Client: The target is ribose 5-phosphate isomerase from Clostridia, or possibly one domain of it, and the binder is a nanobody.

Target sequence: MLKIKGVNKINKYENIIMILCQYYEVNYEEFNKLLKKREKSYLTVLLMKKFRCLNSEGLKEKLGIISNRSLHYKIKIAEEKILINKKFRDEYFELEEKIKENLKNA

Starting nanobody: EVQLVESGGGLVQPGGSLRLSCAASGFTFTNLSIIGWVRRAPGKGEELVARLTPVISRTYYADSVKGRFTISADISKNTAYLQMNSLRVEDTAVYYCARLRGGGFGVSRIDIWGQGTLVTVSS

Folding the sequences together gives this model.
């Protein structure tokens, strides 16, 4: 049975990825490299947690992570960075606000 | 059919102002749409003069136009704009509205070109 759905081609997870790419001025493949080199990976995982996207297909692969335990450990580290690192915290909240505004207007 | 249609070009004296408009049809601008203005002067290549990344409220301007040109968009009207002030003879060109592919910033990243509008700055 063929299912025909509306034209929602970009889900919440993909929206966040696109916003991050535009924010860091990189294409999708360049962003994947940033995540695999641990650049921006803590910030990305924290955003994905905030917007309930931790179970999104492909996220662990982008992060270079094979288990949920490793994912939760990365989240714990990212939460500590929010507490102690002003630059990381400021960037996180700026992106959180931009993502929130985009999803509200969708 | 997907289109960008520019308007607002014309003849203006040095020091004058023009506002270009770019109406999208066949698709809708969203906050994830990266919008640009490219110009082609006689005998010269293409120059990206302005780019707008609405979702993060970020703009880019070429050094040649910085401080004189302002890019904007009204998403609700599906229209982008380029305000051009303090025009100079060297601003004479055909101006194209463009939609850029996600993450791309050069003219090679454009996926939709407008038809162009001529701006002539002359005494």

What is the site like?

Consultant: It is mostly helical, comprising target N15, M18, I19, C21, Q22, Y23, Y28, K98 and N102, plus loop residues E25, V26 and N27. Numbering runs sequentially along each chain, without an antibody scheme. All structures and binding changes here are computed rather than measured.

In the binder's CDR1, L32 lies against target M18 and makes a backbone hydrogen bond to target Q22, which binder I34 also touches. In CDR2, T53 meets target Q22, V55 meets target I19 and N102, and I56 and R58 rest on target Y23. Binder R58 and CDR3's F105 both reach target E25.

Client: Is the binder likely to gain or lose affinity with V55→Q?

Consultant: It is predicted to lose a great deal. Valine sits against target I19 and N102, whereas the glutamine variant has no reliable pose. A longer, polar side chain probably suits the hydrocarbon surface of I19 poorly. The start remains the incumbent, our best design so far.

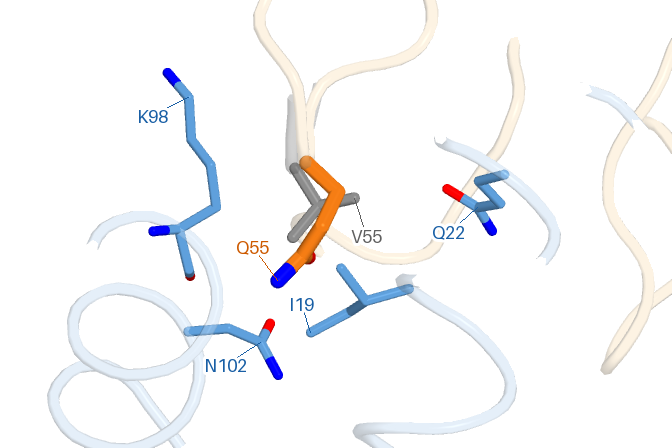
V55→Q laid onto the earlier pose, with the old side chain gray, the new one orange and target I19, Q22, K98 and N102 blue. Only one of the repeated predictions is pictured each time, with dashes for its possible hydrogen bonds; the description keeps to bonds found in a majority of the models.

Client: Does binder G102→L weaken or strengthen the association?

Consultant: It strengthens it in the model and becomes the incumbent. Glycine at this CDR3 position has no lasting contact, while leucine reaches target C21, Q22, N27 and Y28. The gain plausibly comes from covering unused surface with a nonpolar side chain.

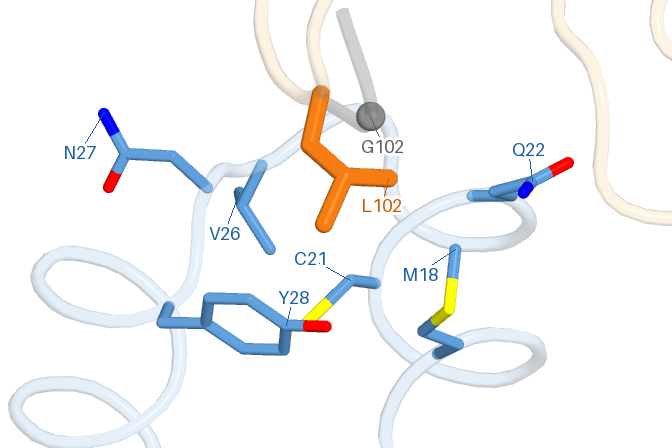
G102→L beside target C21, Q22, N27 and Y28.

Client: How is binding affected by adding G103→L and R109→M to that binder?

Consultant: Very negatively, by prediction. Binder G103 only grazes target E25, V26, N27 and E30, and binder R109 has no steady partner, yet the variant cannot be placed confidently. Leucine may crowd the target loop, but this step doesn't separate the mutations.

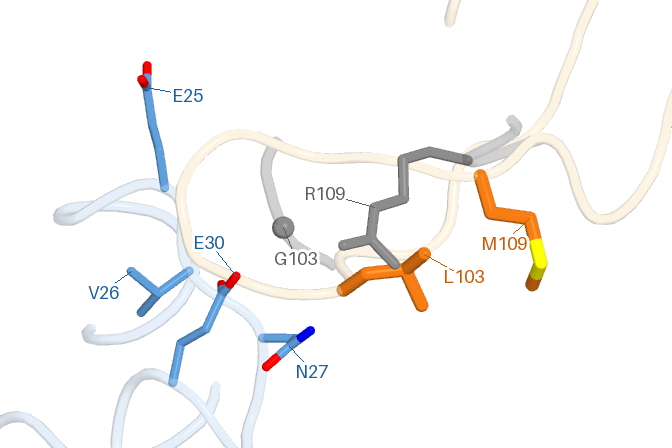
G103→L and R109→M laid onto the earlier pose near target E25, V26, N27 and E30.

Client: Is the L32→Y version a better binder than the incumbent?

Consultant: No, it is predicted to be far poorer. Tyrosine keeps leucine's contacts with target M18 and Q22 and adds a hydrogen bond to target N15. Binder V55 gains target Q22, while binder L102 loses target Y28. Accommodating the hydroxyl may cost more than its hydrogen bond repays.

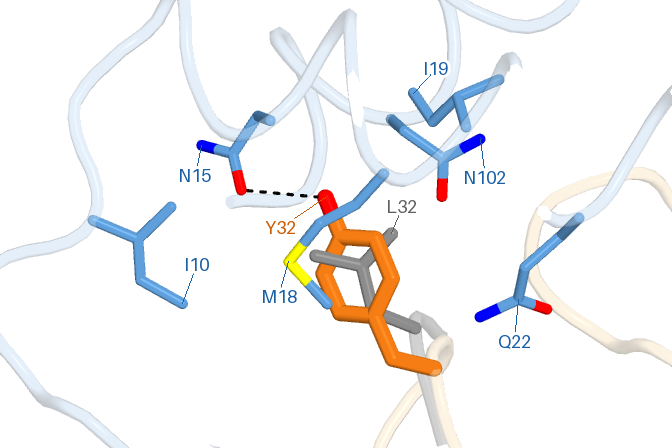
L32→Y beside target N15, M18, I19 and Q22.

Client: Does G103→N in the binder strengthen binding?

Consultant: No, predicted binding gets much weaker. Glycine's light touch on the target loop gives way to a complex with no dependable pose. This single mutation suggests that the position needs glycine's small size or backbone freedom.

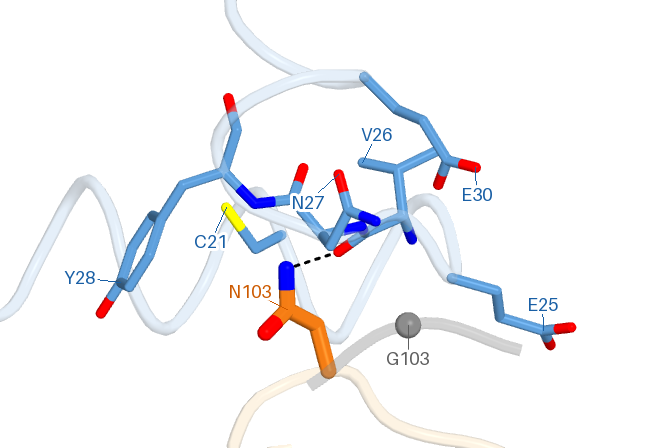
G103→N near target E25, V26, N27 and E30.

Client: Would a binder with I56→E and R58→V outperform the incumbent?

Consultant: No, it is expected to underperform badly. Both original residues lean on target Y23, and the arginine also hydrogen-bonds to that residue's backbone and forms a salt bridge with target E25. The variant has no convincing placement. Charge beside the ring or the loss of arginine's reach could each be responsible.

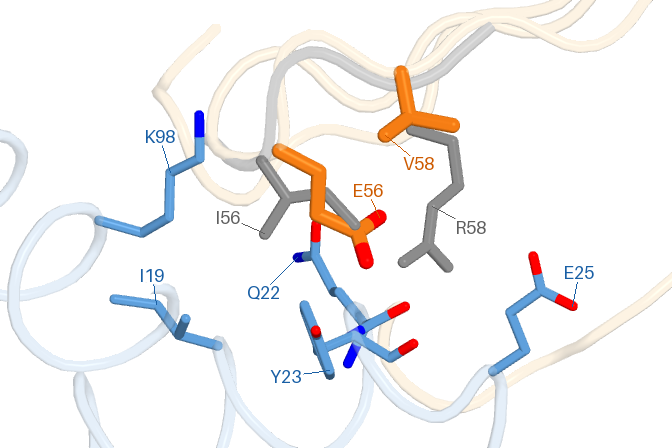
I56→E and R58→V laid onto the earlier pose near target Y23, E25 and K98.

Client: Is the binder likely to gain or lose affinity with R51→K and F105→T?

Consultant: It is predicted to gain, so both join L102 in the incumbent. Binder R51 skims target E25 and binder F105 lies against it, but neither replacement holds a steady contact. Binder R58 also stops packing against target Y23. These contacts don't explain the improvement.

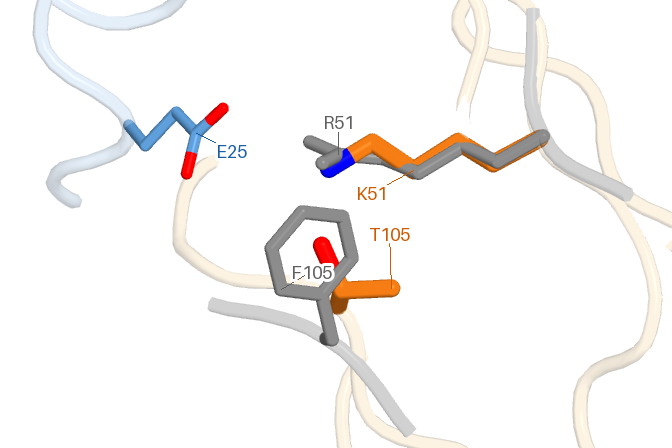
R51→K and F105→T beside target E25.

Client: Do binder mutations L32→M and R58→Y weaken or strengthen the association?

Consultant: They weaken it sharply in the model. In the incumbent, L32 touches target M18, I19 and Q22, while R58 bonds to the target's Y23 backbone and E25. No trustworthy pose remains afterward. Tyrosine lacks arginine's charge and methionine is more flexible than leucine, so either might contribute.

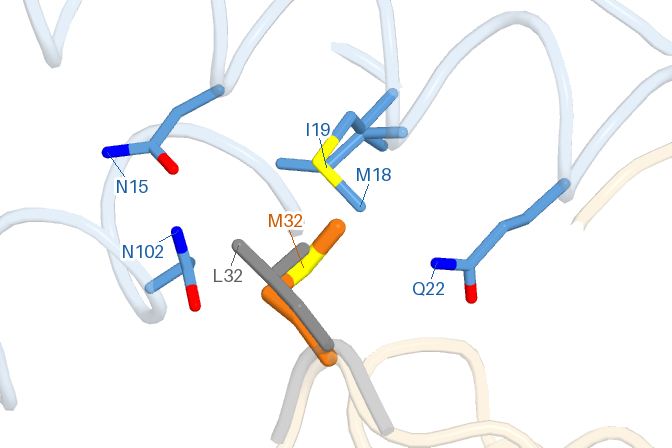
L32→M laid onto the earlier pose near target M18, I19 and Q22.

Client: How is binding affected by I56→W and R109→Q in the binder?

Consultant: Negatively, the prediction says. Isoleucine touches target Y23, while tryptophan spreads over target I19, Q22, Y23, L95 and K98 and hydrogen-bonds to the I19 backbone. Binder R58 gains a hydrogen bond to target Q22's backbone, but glutamine loses the salt bridge that the incumbent's R109 makes with target E30. More contact need not mean a better fit, though neither mutation can be blamed alone.

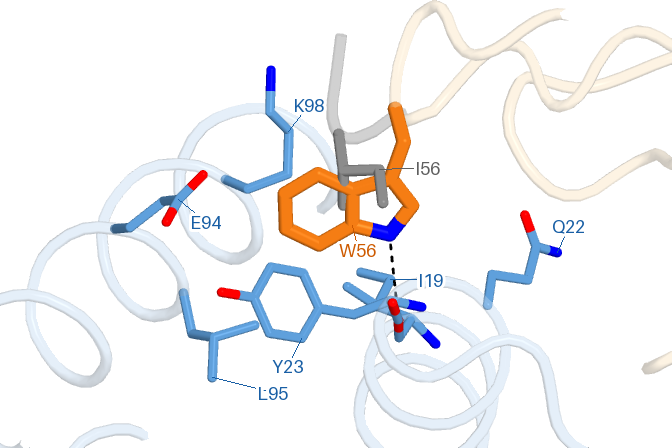
I56→W among target I19, Q22, Y23, L95 and K98.

Client: Is the version with L32→F and R109→G a better binder than the incumbent?

Consultant: Yes, it is predicted to be better, and both mutations carry forward. Phenylalanine keeps leucine's contacts and extends to target N15 and N102, while glycine gives up the salt bridge to target E30. Binder K51 replaces R58 as the salt-bridge partner of target E25, binder T105 settles against E25, and R58 again rests on target Y23. A ring without a hydroxyl plausibly suits this helical patch, but its effect isn't isolated.

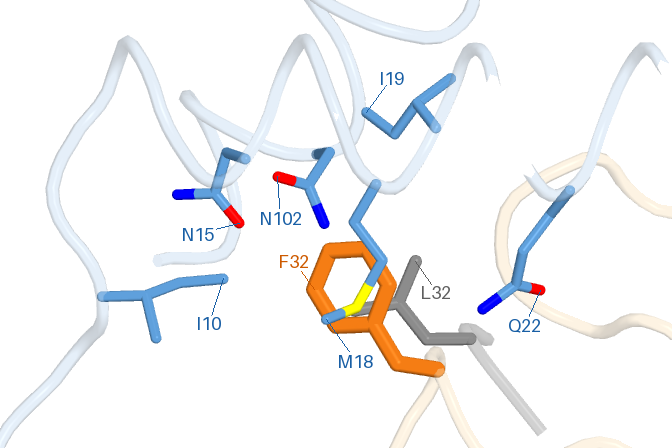
L32→F beside target N15, M18, I19, Q22 and N102.

Client: Do T53→S and L102→G in the binder strengthen binding?

Consultant: No, computed binding gets far weaker. Serine only brushes target Q22, where threonine sat snugly. Glycine abandons leucine's patch and just skims target V26 and N27. Binder I56 gains target Q22 and binder R58 regains target E25, but apparently neither makes up for the lost packing.

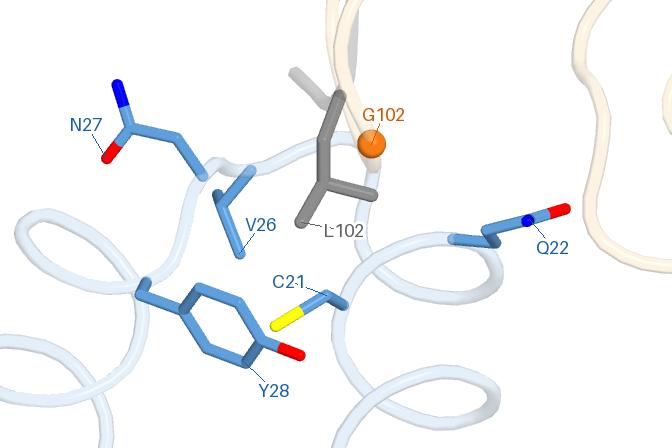
L102→G beside target C21, Q22, V26, N27 and Y28.

Client: Is it fair to say that a binder with F32→S and I34→S outperforms the incumbent?

Consultant: No, it falls far short in the prediction. Of phenylalanine's partners, binder S32 keeps only target M18, and binder S34 hardly reaches target Q22, which isoleucine packed against. The backbone hydrogen bond to Q22 passes to binder N31. The serines are probably too small and polar to cover this helix.

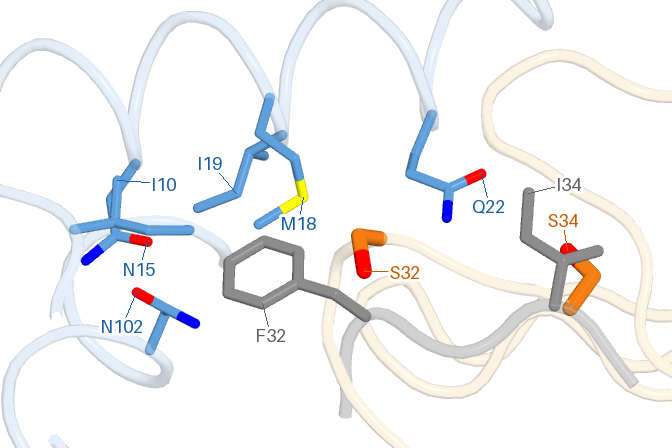
F32→S and I34→S near target N15, M18, I19 and Q22.

Client: Would the binder gain or lose affinity with F32→N and R58→K?

Consultant: A large loss is expected. Asparagine trades phenylalanine's packing for glancing contact with target I10, N15, M18 and Q22. Lysine scarcely meets target Y23 and loses arginine's hydrogen bond to its backbone, so keeping the charge does not preserve that contact in this pair.

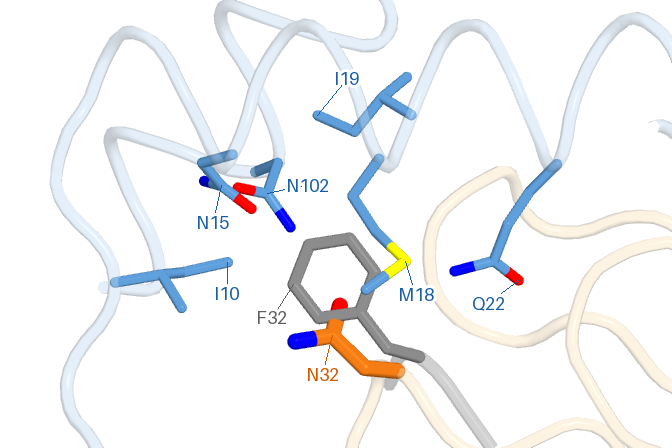
F32→N near target I10, N15, M18 and Q22.

Client: Does binder V55→S weaken or strengthen the association?

Consultant: It greatly weakens the modelled association. Valine now nestles against target I19, Q22 and N102, and serine leaves the pose uncertain. Since both a long and a short polar residue fare badly, this spot seems to need nonpolar packing.

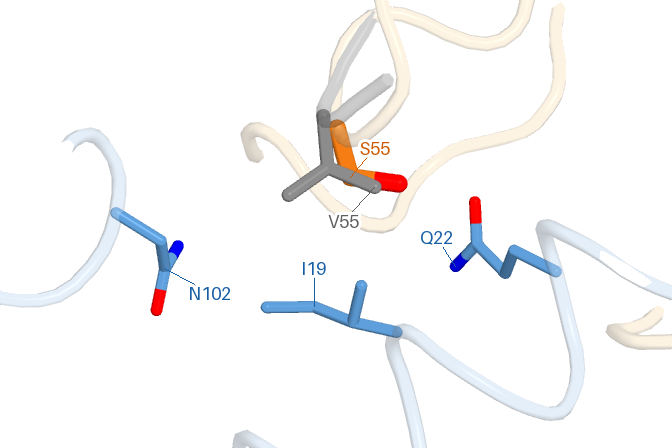
V55→S laid onto the earlier pose beside target I19, Q22 and N102.

Client: How is binding affected by the binder mutations L102→I and G103→R?

Consultant: The predicted effect is strongly negative. Isoleucine keeps target C21 and Q22 but exchanges N27 and Y28 for E25 and V26. Arginine forms a salt bridge with target E30, where glycine merely skirted the loop. Binder F32 loses target N102, and binder K51 and T105 lose target E25 as binder R58 regains it. The altered CDR3 may unsettle the wider interface.

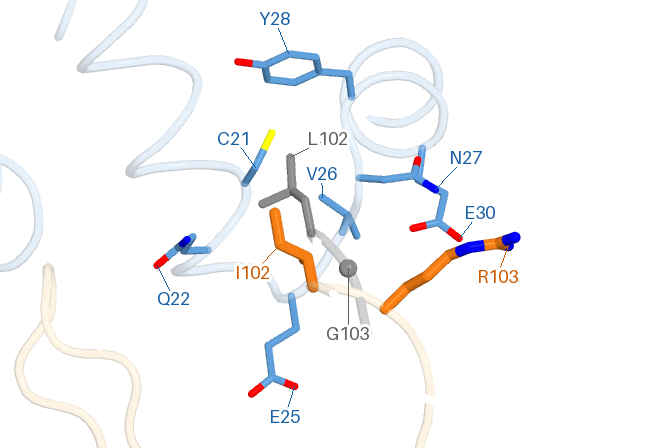
L102→I and G103→R near target C21, Q22, E25, V26 and E30.

Client: Is the L102→S version a better binder than the incumbent?

Consultant: No, it is computed to be poorer. Leucine's packing on target C21, Q22, N27 and Y28 shrinks to a faint touch on V26 and N27. This supports the idea that leucine helps by filling that patch.

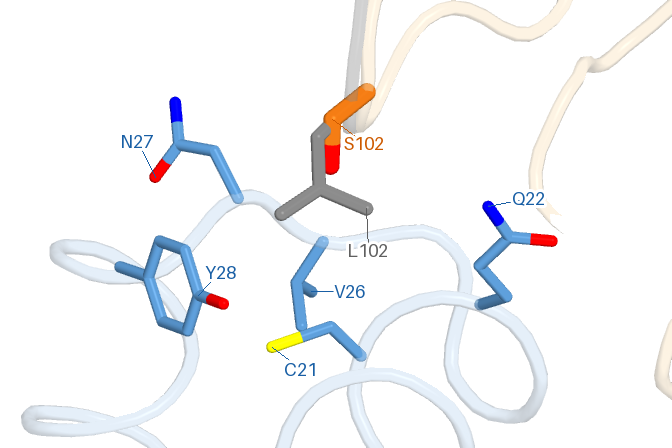
L102→S beside target C21, Q22, V26, N27 and Y28.

Client: Do I34→Y and L102→W in the binder strengthen binding?

Consultant: No, binding is predicted to be much weaker. Tyrosine keeps isoleucine's contact with target Q22 and adds a hydrogen bond to its backbone. Tryptophan keeps leucine's partners and adds target M18. Target E25 gains binder R58 and loses binder T105. The contacts don't account for so large a drop, though crowding around Q22 is possible.

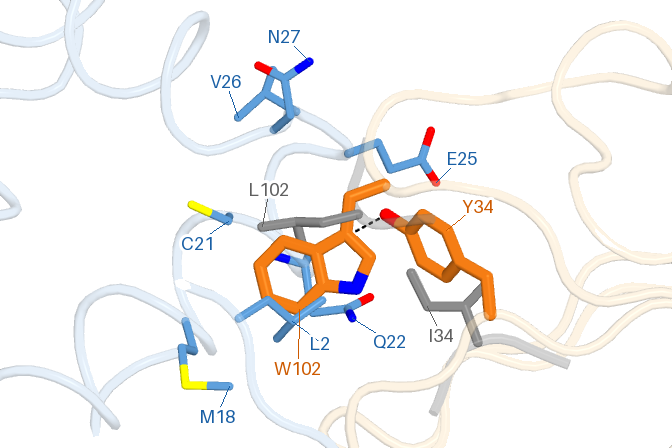
I34→Y and L102→W near target M18, C21, Q22 and N27.

Client: Which design ranks best overall?

Consultant: The one carrying L32→F, R51→K, G102→L, F105→T and R109→G. It has a confidently modelled interface and is predicted to bind far better than the start.

Its sequence: EVQLVESGGGLVQPGGSLRLSCAASGFTFTNFSIIGWVRRAPGKGEELVAKLTPVISRTYYADSVKGRFTISADISKNTAYLQMNSLRVEDTAVYYCARLRLGGTGVSGIDIWGQGTLVTVSS

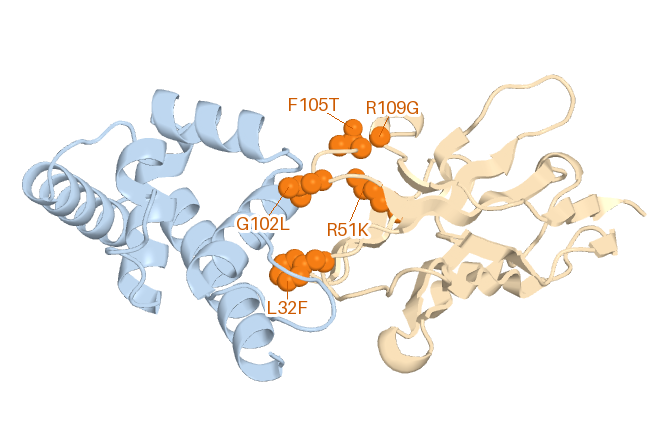
The whole final complex, with the target pale blue, the binder pale orange and side chains that differ from the start as orange spheres.

Client: What does this target want from a binder?

Consultant: The predictions favor well-fitted, largely nonpolar packing around target Q22. That means binder F32 over target M18 and I19, a compact V55 against target I19 and N102, and L102 across target C21, Q22, N27 and Y28. Single mutations give the clearest support for binder V55, L102 and a glycine at 103.

The evidence elsewhere comes from paired mutations. It favors keeping the binder's branched I34 and T53 on target Q22, I56 on target Y23 and K98, and R58 bonded to the target's Y23 backbone. The binder's positive K51 and small T105 attend to target E25.

The predictions argue against polar replacements at binder 32 and 55, shrinking binder 102, or adding a side chain at binder 103. They also discourage choosing bulky residues merely for extra contacts, since the tyrosine and tryptophan variants here all rank below their incumbents.